The starting design is a nanobody that sits against a largely helical surface of its target, a bacterial 4-oxalocrotonate tautomerase domain-containing protein.

Target: MPIVDIELVAGDPEEGRGQLQALVDELGDLFGSEPGGTWVKLRATDPAGYAENQVVAGEYRPTFVNVQRLRLPHRDERRREMAAVAEIVARTLNRRRENVHVLYAPPAEGRIGFGGELA

Starting nanobody: QVQLQESGGGLVQAGGSLRLSCAASGRSVVLLISGWFRQAPGKEREFVAAINWVNGKTKYVDSVKGRFTISRDNSKNTVYLEMNSLKPEDTAVYYCGATSYANVDVFLPSKYDYWGQGTQVTVSS

Folding the sequences together gives this model.
């Protein structure tokens, strides 16, 4: 069930799309999903629409990753999973790992529906 | 890079038990799959067991199912192989392998990027 939203700061709006299937397949194996059990949404944000406080716009290319799971793994597994998500995304999208930032959404159990059916 | 250090090998009587450890150290690389392989004299290195560090899923060669257990400790960056009901045919050098890729055929030695030096396990009749 993991839903992974990935936002690239990139001048090319199609950046990363060629690697999307390889990315979702490796994330699926990471999460231990059955086929179709991991979902990735990828989008690019124009650098002109991205800024950081007290930094002049430059060549910085962050990638923001939001991970939505039904339940979160225990702390030690979660720490390794988060590091692995950052590594896989960085490696697959040709980004520096230190510029890949991963956030876990609150657990979705009891708050998400699939095809109109509450999980 | 990553360094893998096996320990826990030795001489044991048939029916006995041993616990192998594989501690990972070195530069921070996220290991995702670890596996144990073994090599007897005159034979190819063969798959024994593998574990996914994140989800804990395991795979075993048929000849060790029910006797061997692979496990991991994320906090100690260590993988274990608990070997019970040992038989003379389990005699081999046991190698720990690891990779930072999650989507690999765990049975294939070529898919593992890092290897330990091996530890000898000898099972006497």
């Amino acid at each position: 069930m993991p839903i992974v939203d990935i936002e690239l700061v990139a001048g090319d709006p199609e950046e990363g799309r060629g690697q999307l299937q390889a990315l979702v397949d490796e994330l699926g194996d990471l999460f231990g999903s059955e086929p179709g059990g991991t979902w990735v949404k990828l989008r690019a944000t124009d650098p002109a629409g991205y800024a950081e406080n007290q930094v002049v716009a430059g060549e910085y290319r962050p990638t923001f990753v939001n991970v939505q799971r039904l339940r979160l793994p225990h702390r030690d597994e979660r720490r390794r999973e988060m590091a692995a998500v950052a590594e896989i995304v960085a490696r697959t999208l040709n980004r520096r790992r230190e510029n890949v930032h991963v956030l876990y959404a609150p657990p979705a159990e009891g708050r998400i529906g699939f095809g109109g059916e509450l999980a | 890079q990553v360094q893998l250090q096996e320990s826990g090998g030795g001489l044991v009587q048939a029916g006995g038990s041993l616990r192998l450890s594989c501690a990972a150290s070195g530069r921070s690389v996220v290991l995702l799959i670890s596996g144990w392989f073994r090599q007897a004299p005159g034979k190819e290195r063969e798959f024994v067991a593998a574990i996914n560090w994140v989800n804990g899923k395991t795979k075993y060669v048929d000849s060790v199912k029910g006797r061997f257990t692979i496990s991991r400790d994320n906090s100690k960056n260590t993988v274990y192989l608990e070997m019970n009901s040992l038989k003379p045919e389990d005699t081999a050098v046991y190698y720990c392998g690891a990779t930072s890729y999650a989507n690999v055929d765990v049975f294939l030695p070529s898919k593992y990027d890092y290897w330990g030096q091996g530890t000898q396990v000898t099972v006497s009749s």

All structures and binding effects here are model predictions, so experiments might show something different.

In the binder's CDR1 loop, Val30 and Leu32 cover a nonpolar patch formed by target Leu30, Ala83, Ala84 and Ile88. CDR2 and nearby framework residues gather around target Arg80, while CDR3 reaches target Glu26, Asp29 and Arg91. Each candidate changes the incumbent, the best nanobody so far.

Problem: Is Trp53→Lys predicted to hold the target more firmly than the starting design does?

Solution: No, far less firmly. Trp53 in CDR2 rests against target Arg80, and with lysine no reliable binding pose emerges. Aromatic rings pair well with arginine, whereas another positive charge probably repels it.

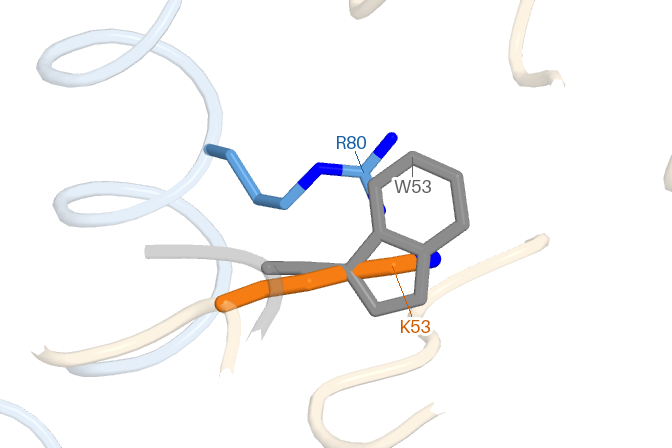
Trp53→Lys overlaid on the incumbent's pose beside target Arg80, with the old side chain gray, the new one orange and target residues blue. Each close-up shows one of several predicted models, with close polar atoms joined by dashes; the discussion ignores those that don't recur across predictions.

Problem: Which better describes Val30→Arg in the model: a stronger binder than the incumbent, or a weaker one?

Solution: A much weaker one. Val30 lies against target Ala83 and Ala84, and the candidate cannot be placed with confidence. A long, charged side chain likely suits this small nonpolar surface poorly.

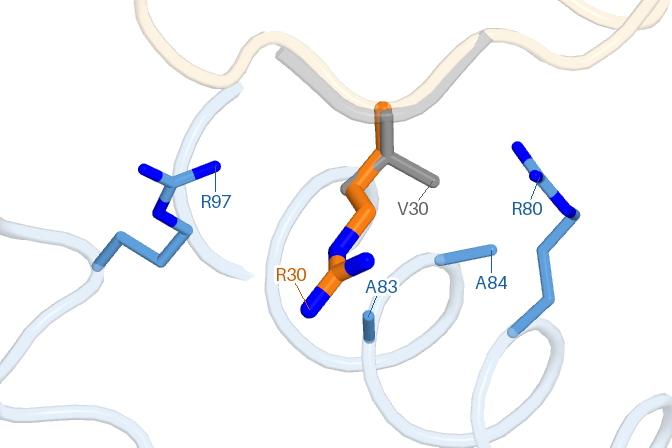
Val30→Arg overlaid on the incumbent's pose, with target Arg80, Ala83, Ala84 and Arg97.

Problem: Would Val54→Pro be a step backward?

Solution: Yes, predicted binding worsens sharply. Val54 in CDR2 nestles against target Leu30, Arg80 and Glu81; with proline, the binder's position is uncertain. Proline restricts the backbone and may distort the loop.

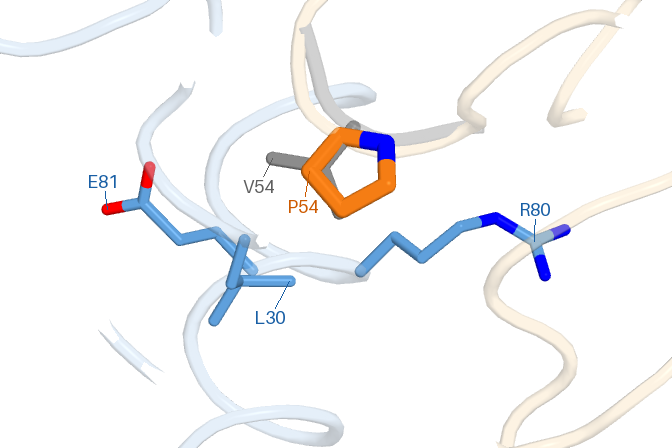
Val54→Pro overlaid on the incumbent's pose, with target Leu30, Arg80 and Glu81.

Problem: Does Leu31→Asp damage modelled binding?

Solution: It does, severely. Leu31 in CDR1 hydrogen-bonds to target Arg80 through its backbone, and the candidate has no dependable pose. That bond alone does not explain the loss; perhaps the nonpolar side chain supports the loop's shape.

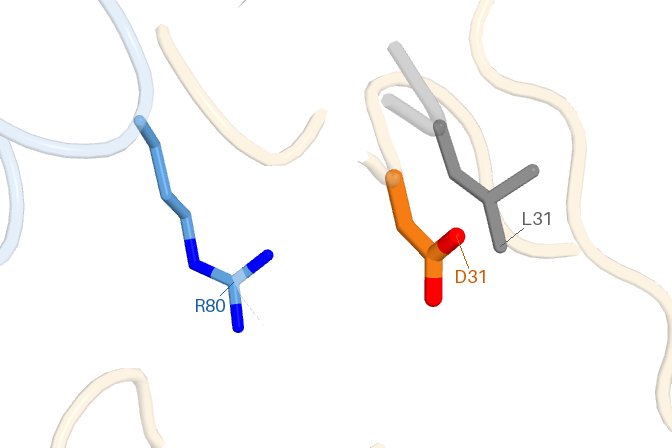
Leu31→Asp with target Arg80.

Problem: Does Leu31→Glu + Trp53→Tyr leave the target more firmly bound?

Solution: No, the predicted hold is far weaker. Both original residues contact target Arg80, and no convincing complex forms in the model without them. An acid at position 31 may again be harmful, but the two changes cannot be separated. The starting design remains the incumbent.

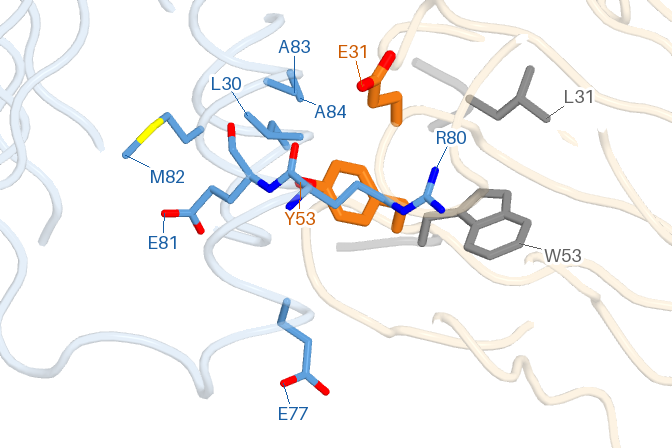
Leu31→Glu + Trp53→Tyr overlaid on the incumbent's pose, with target Leu30, Glu77 and Arg80 through Ala84.

Problem: Is Leu32→Ile expected to make a stronger binder or a weaker one?

Solution: A much stronger one, and it becomes the incumbent. Isoleucine touches target Leu30, Ala84 and Ile88, just as leucine does. Elsewhere, binder Asn55 gains contact with target Gly32, and binder Asn103 a hydrogen bond to target Asp29. Branching nearer the backbone may fit the patch better and help seat the other loops.

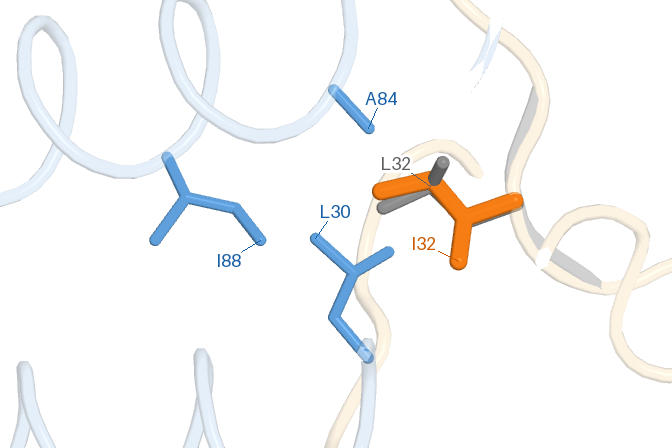
Leu32→Ile with target Leu30, Ala84 and Ile88.

Problem: Would Asn103→Ser set predicted binding back?

Solution: No, it is more like standing still, and Asn103 stays. Serine keeps the hydrogen bond to target Asp29 and replaces packing against target Glu26 and Asp29 with backbone-mediated bonds to target Asp25 and Glu26. Binder Asn52 loses its bond to the target backbone, among other small shifts that seem to cancel out.

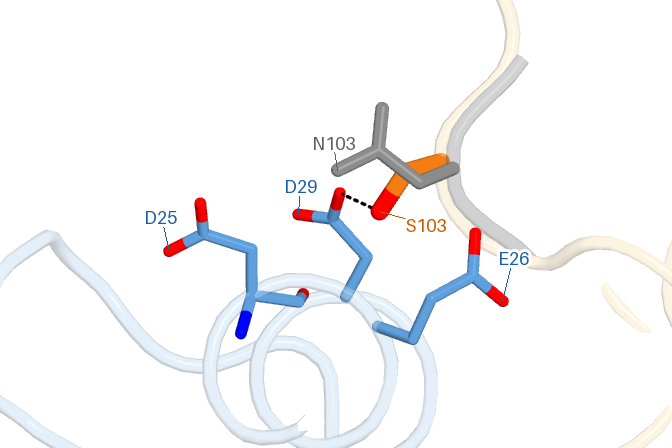
Asn103→Ser with target Asp25, Glu26 and Asp29.

Problem: Does Tyr101→Arg + Asn103→Arg harm binding?

Solution: It doesn't; computed binding improves, and both changes carry forward. Arg103 lies along target Asp25, Glu26 and Asp29, turning the hydrogen bond with Asp29 into a salt bridge. Arg101 leans on target Arg91 as tyrosine does, but brings like charges together. Matching the acidic patch plausibly drives the gain, although neither change is tested alone.

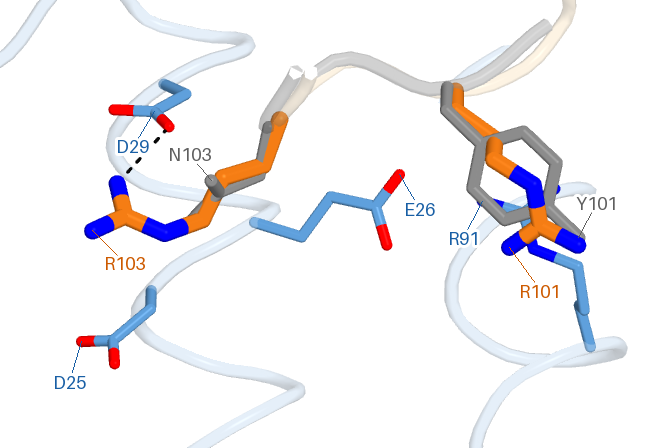
Tyr101→Arg + Asn103→Arg with target Asp25, Glu26, Asp29 and Arg91.

Problem: Is the target held more firmly with Ser100→Thr?

Solution: No, about as firmly in the model, so Ser100 stays. Threonine gives up a contact with target Glu87 but preserves the backbone hydrogen bond to target Arg91, which may matter more at this CDR3 position.

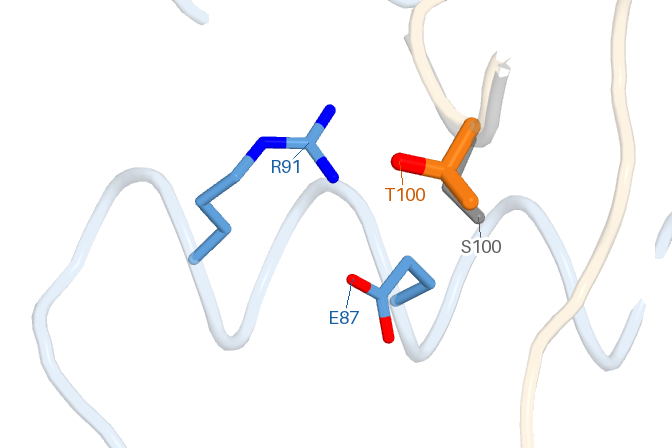
Ser100→Thr with target Glu87 and Arg91.

Problem: Which describes Val54→Phe + Asn55→Ile: stronger predicted binding, or weaker?

Solution: Far weaker. Phe54 adds contact with target Ala84, but Ile55 cannot make asparagine's hydrogen bonds to the backbone of target Asp29 and Leu30. Binder Leu31 and Trp53 lose their contacts with target Arg80, and binder Lys57 its bond to target Gly32. The larger ring may displace its neighbours, though neither change can be blamed individually.

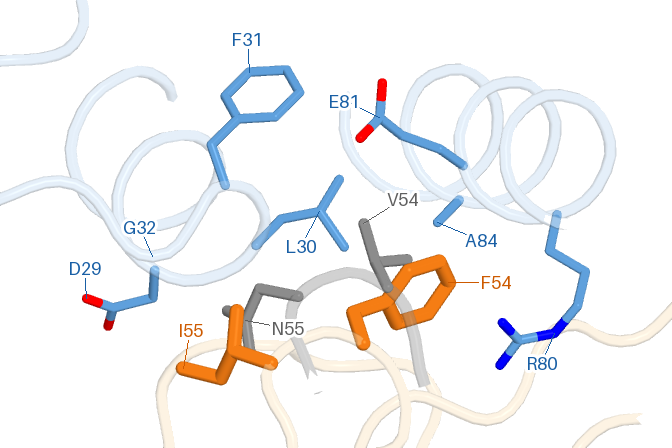
Val54→Phe + Asn55→Ile with target Asp29 through Gly32, Arg80, Glu81 and Ala84.

Problem: Would Arg103→Trp be a step backward?

Solution: Yes, modelled binding falls steeply. Tryptophan only grazes target Glu26 and Asp29, the salt bridge disappears, and binder Asn55 and Lys57 no longer press against target Gly32. A bulky neutral ring seems a poor substitute for a flexible positive side chain on this acidic patch.

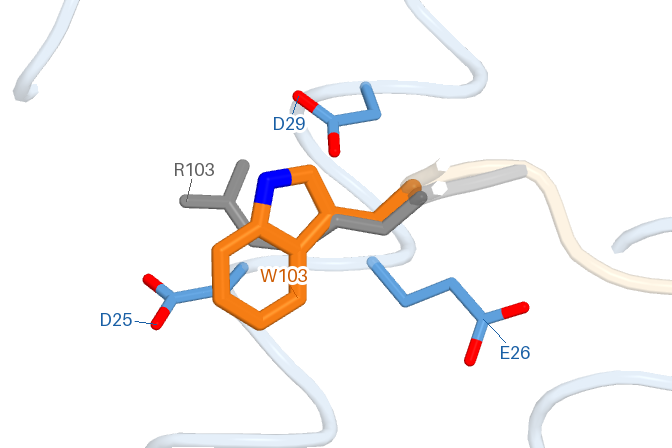
Arg103→Trp with target Asp25, Glu26 and Asp29.

Problem: Does Asn55→Ser damage binding?

Solution: It doesn't; predicted binding improves, making this the incumbent. Serine gives up asparagine's bonds to the target backbone and only brushes target Leu30, Phe31 and Gly32. However, binder Asn52 now bonds to the backbone of target Leu30, binder Lys57 forms a salt bridge with target Glu34, and framework Ser75 meets target Asp76. The smaller residue may let its neighbours settle closer.

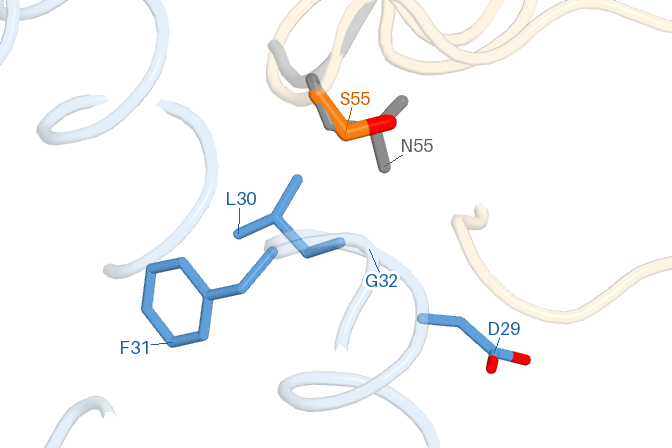
Asn55→Ser with target Asp29, Leu30, Phe31 and Gly32.

Problem: Does Val29→Ile tighten the computed hold on the target?

Solution: No, it is about equally firm, and the change is dropped. Val29 in CDR1 has no consistent target contact, and isoleucine scarcely reaches target Arg97, so the extra carbon probably contributes little.

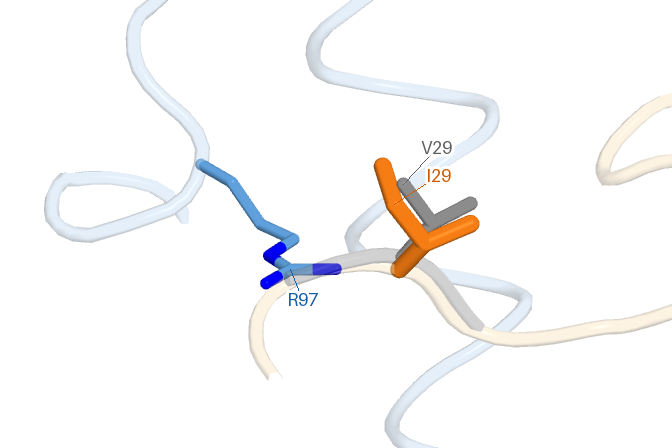
Val29→Ile with target Arg97.

Problem: Is the Ser100→Asp candidate predicted to be stronger or weaker than the incumbent?

Solution: Much weaker. A salt bridge to target Arg97 replaces the backbone bond to target Arg91, and the binder shifts. CDR3 gains contacts with target Glu87, but binder Val30 leaves target Ala84 and Glu87, and binder Ile32 leaves target Leu30. The new charge pair appears to pull CDR1 partly off its nonpolar seat.

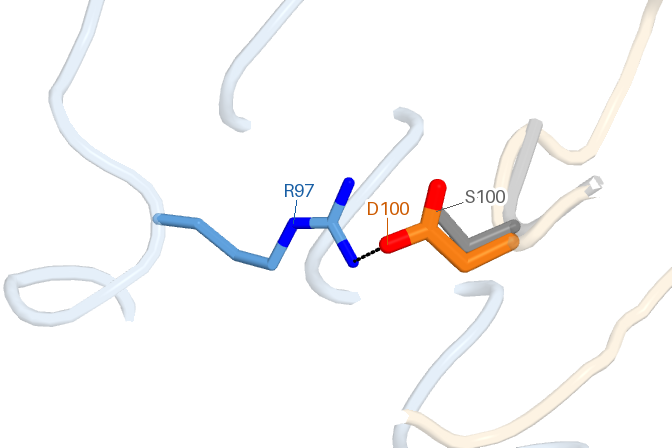
Ser100→Asp with target Arg97, the incumbent overlaid on the candidate's pose.

Problem: Would Leu31→Val cost this binder ground?

Solution: No, modelled binding stays level, and Leu31 is retained. Valine keeps the backbone bond to target Arg80, though binder Ser75 loses touch with target Asp76. Set beside the acidic replacements, this suggests that nonpolar character matters more here than exact shape.

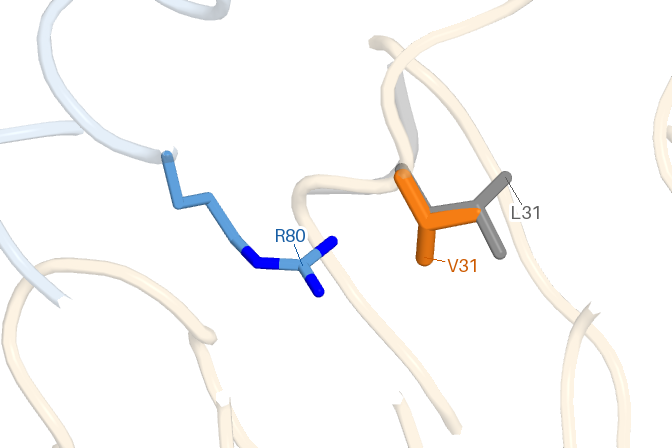
Leu31→Val with target Arg80.

Problem: Does Ser28→Thr impair binding?

Solution: It doesn't; predicted binding is stable, and the incumbent stands. The backbone hydrogen bond from binder Ser28 to target Arg97 fades to a glancing contact, suggesting that this bond counts for little.

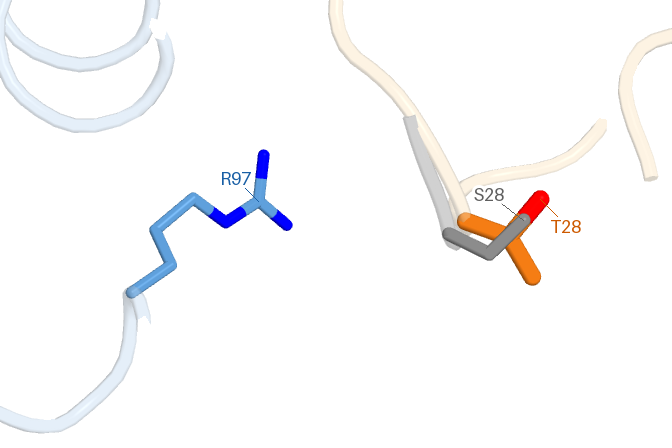
Ser28→Thr with target Arg97.

The best design carries Leu32→Ile + Asn55→Ser + Tyr101→Arg + Asn103→Arg. It is predicted to bind far better than the starting nanobody, with a confidently modelled interface.

Final nanobody: QVQLQESGGGLVQAGGSLRLSCAASGRSVVLIISGWFRQAPGKEREFVAAINWVSGKTKYVDSVKGRFTISRDNSKNTVYLEMNSLKPEDTAVYYCGATSRARVDVFLPSKYDYWGQGTQVTVSS

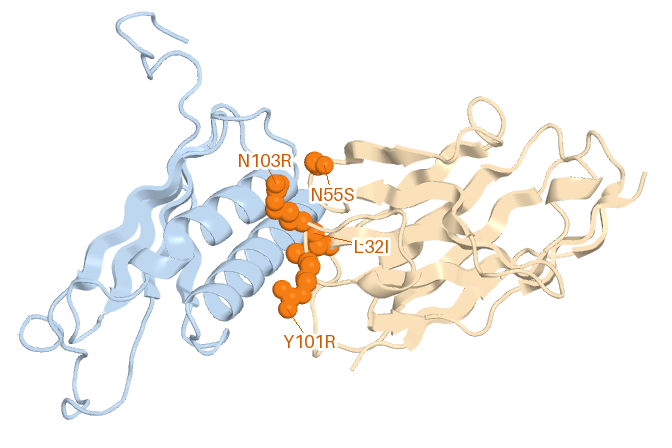
The whole final complex, with the target pale blue, the binder pale orange and side chains that differ from the start as orange spheres.

Against this target, the predictions favor compact, branched nonpolar side chains over target Leu30, Ala83, Ala84 and Ile88, supplied by binder Val30, Val54 and especially Ile32. Around target Arg80, they favor the binder's aromatic Trp53 and a nonpolar residue at position 31, alongside hydrogen bonds from framework Asn74 and Asn77. Positive charge suits the acidic edge, where binder Arg103 meets target Asp29 and binder Lys57 meets target Glu34. Small neutral residues do best at binder positions 55 and 100.

The predictions argue against positive charge at binder positions 30 and 53, acids at 31 and 100, proline at 54, tryptophan at 103, and the bulky pairing of Phe54 with Ile55. Even a new salt bridge is disfavored when it comes at the expense of the nonpolar contacts.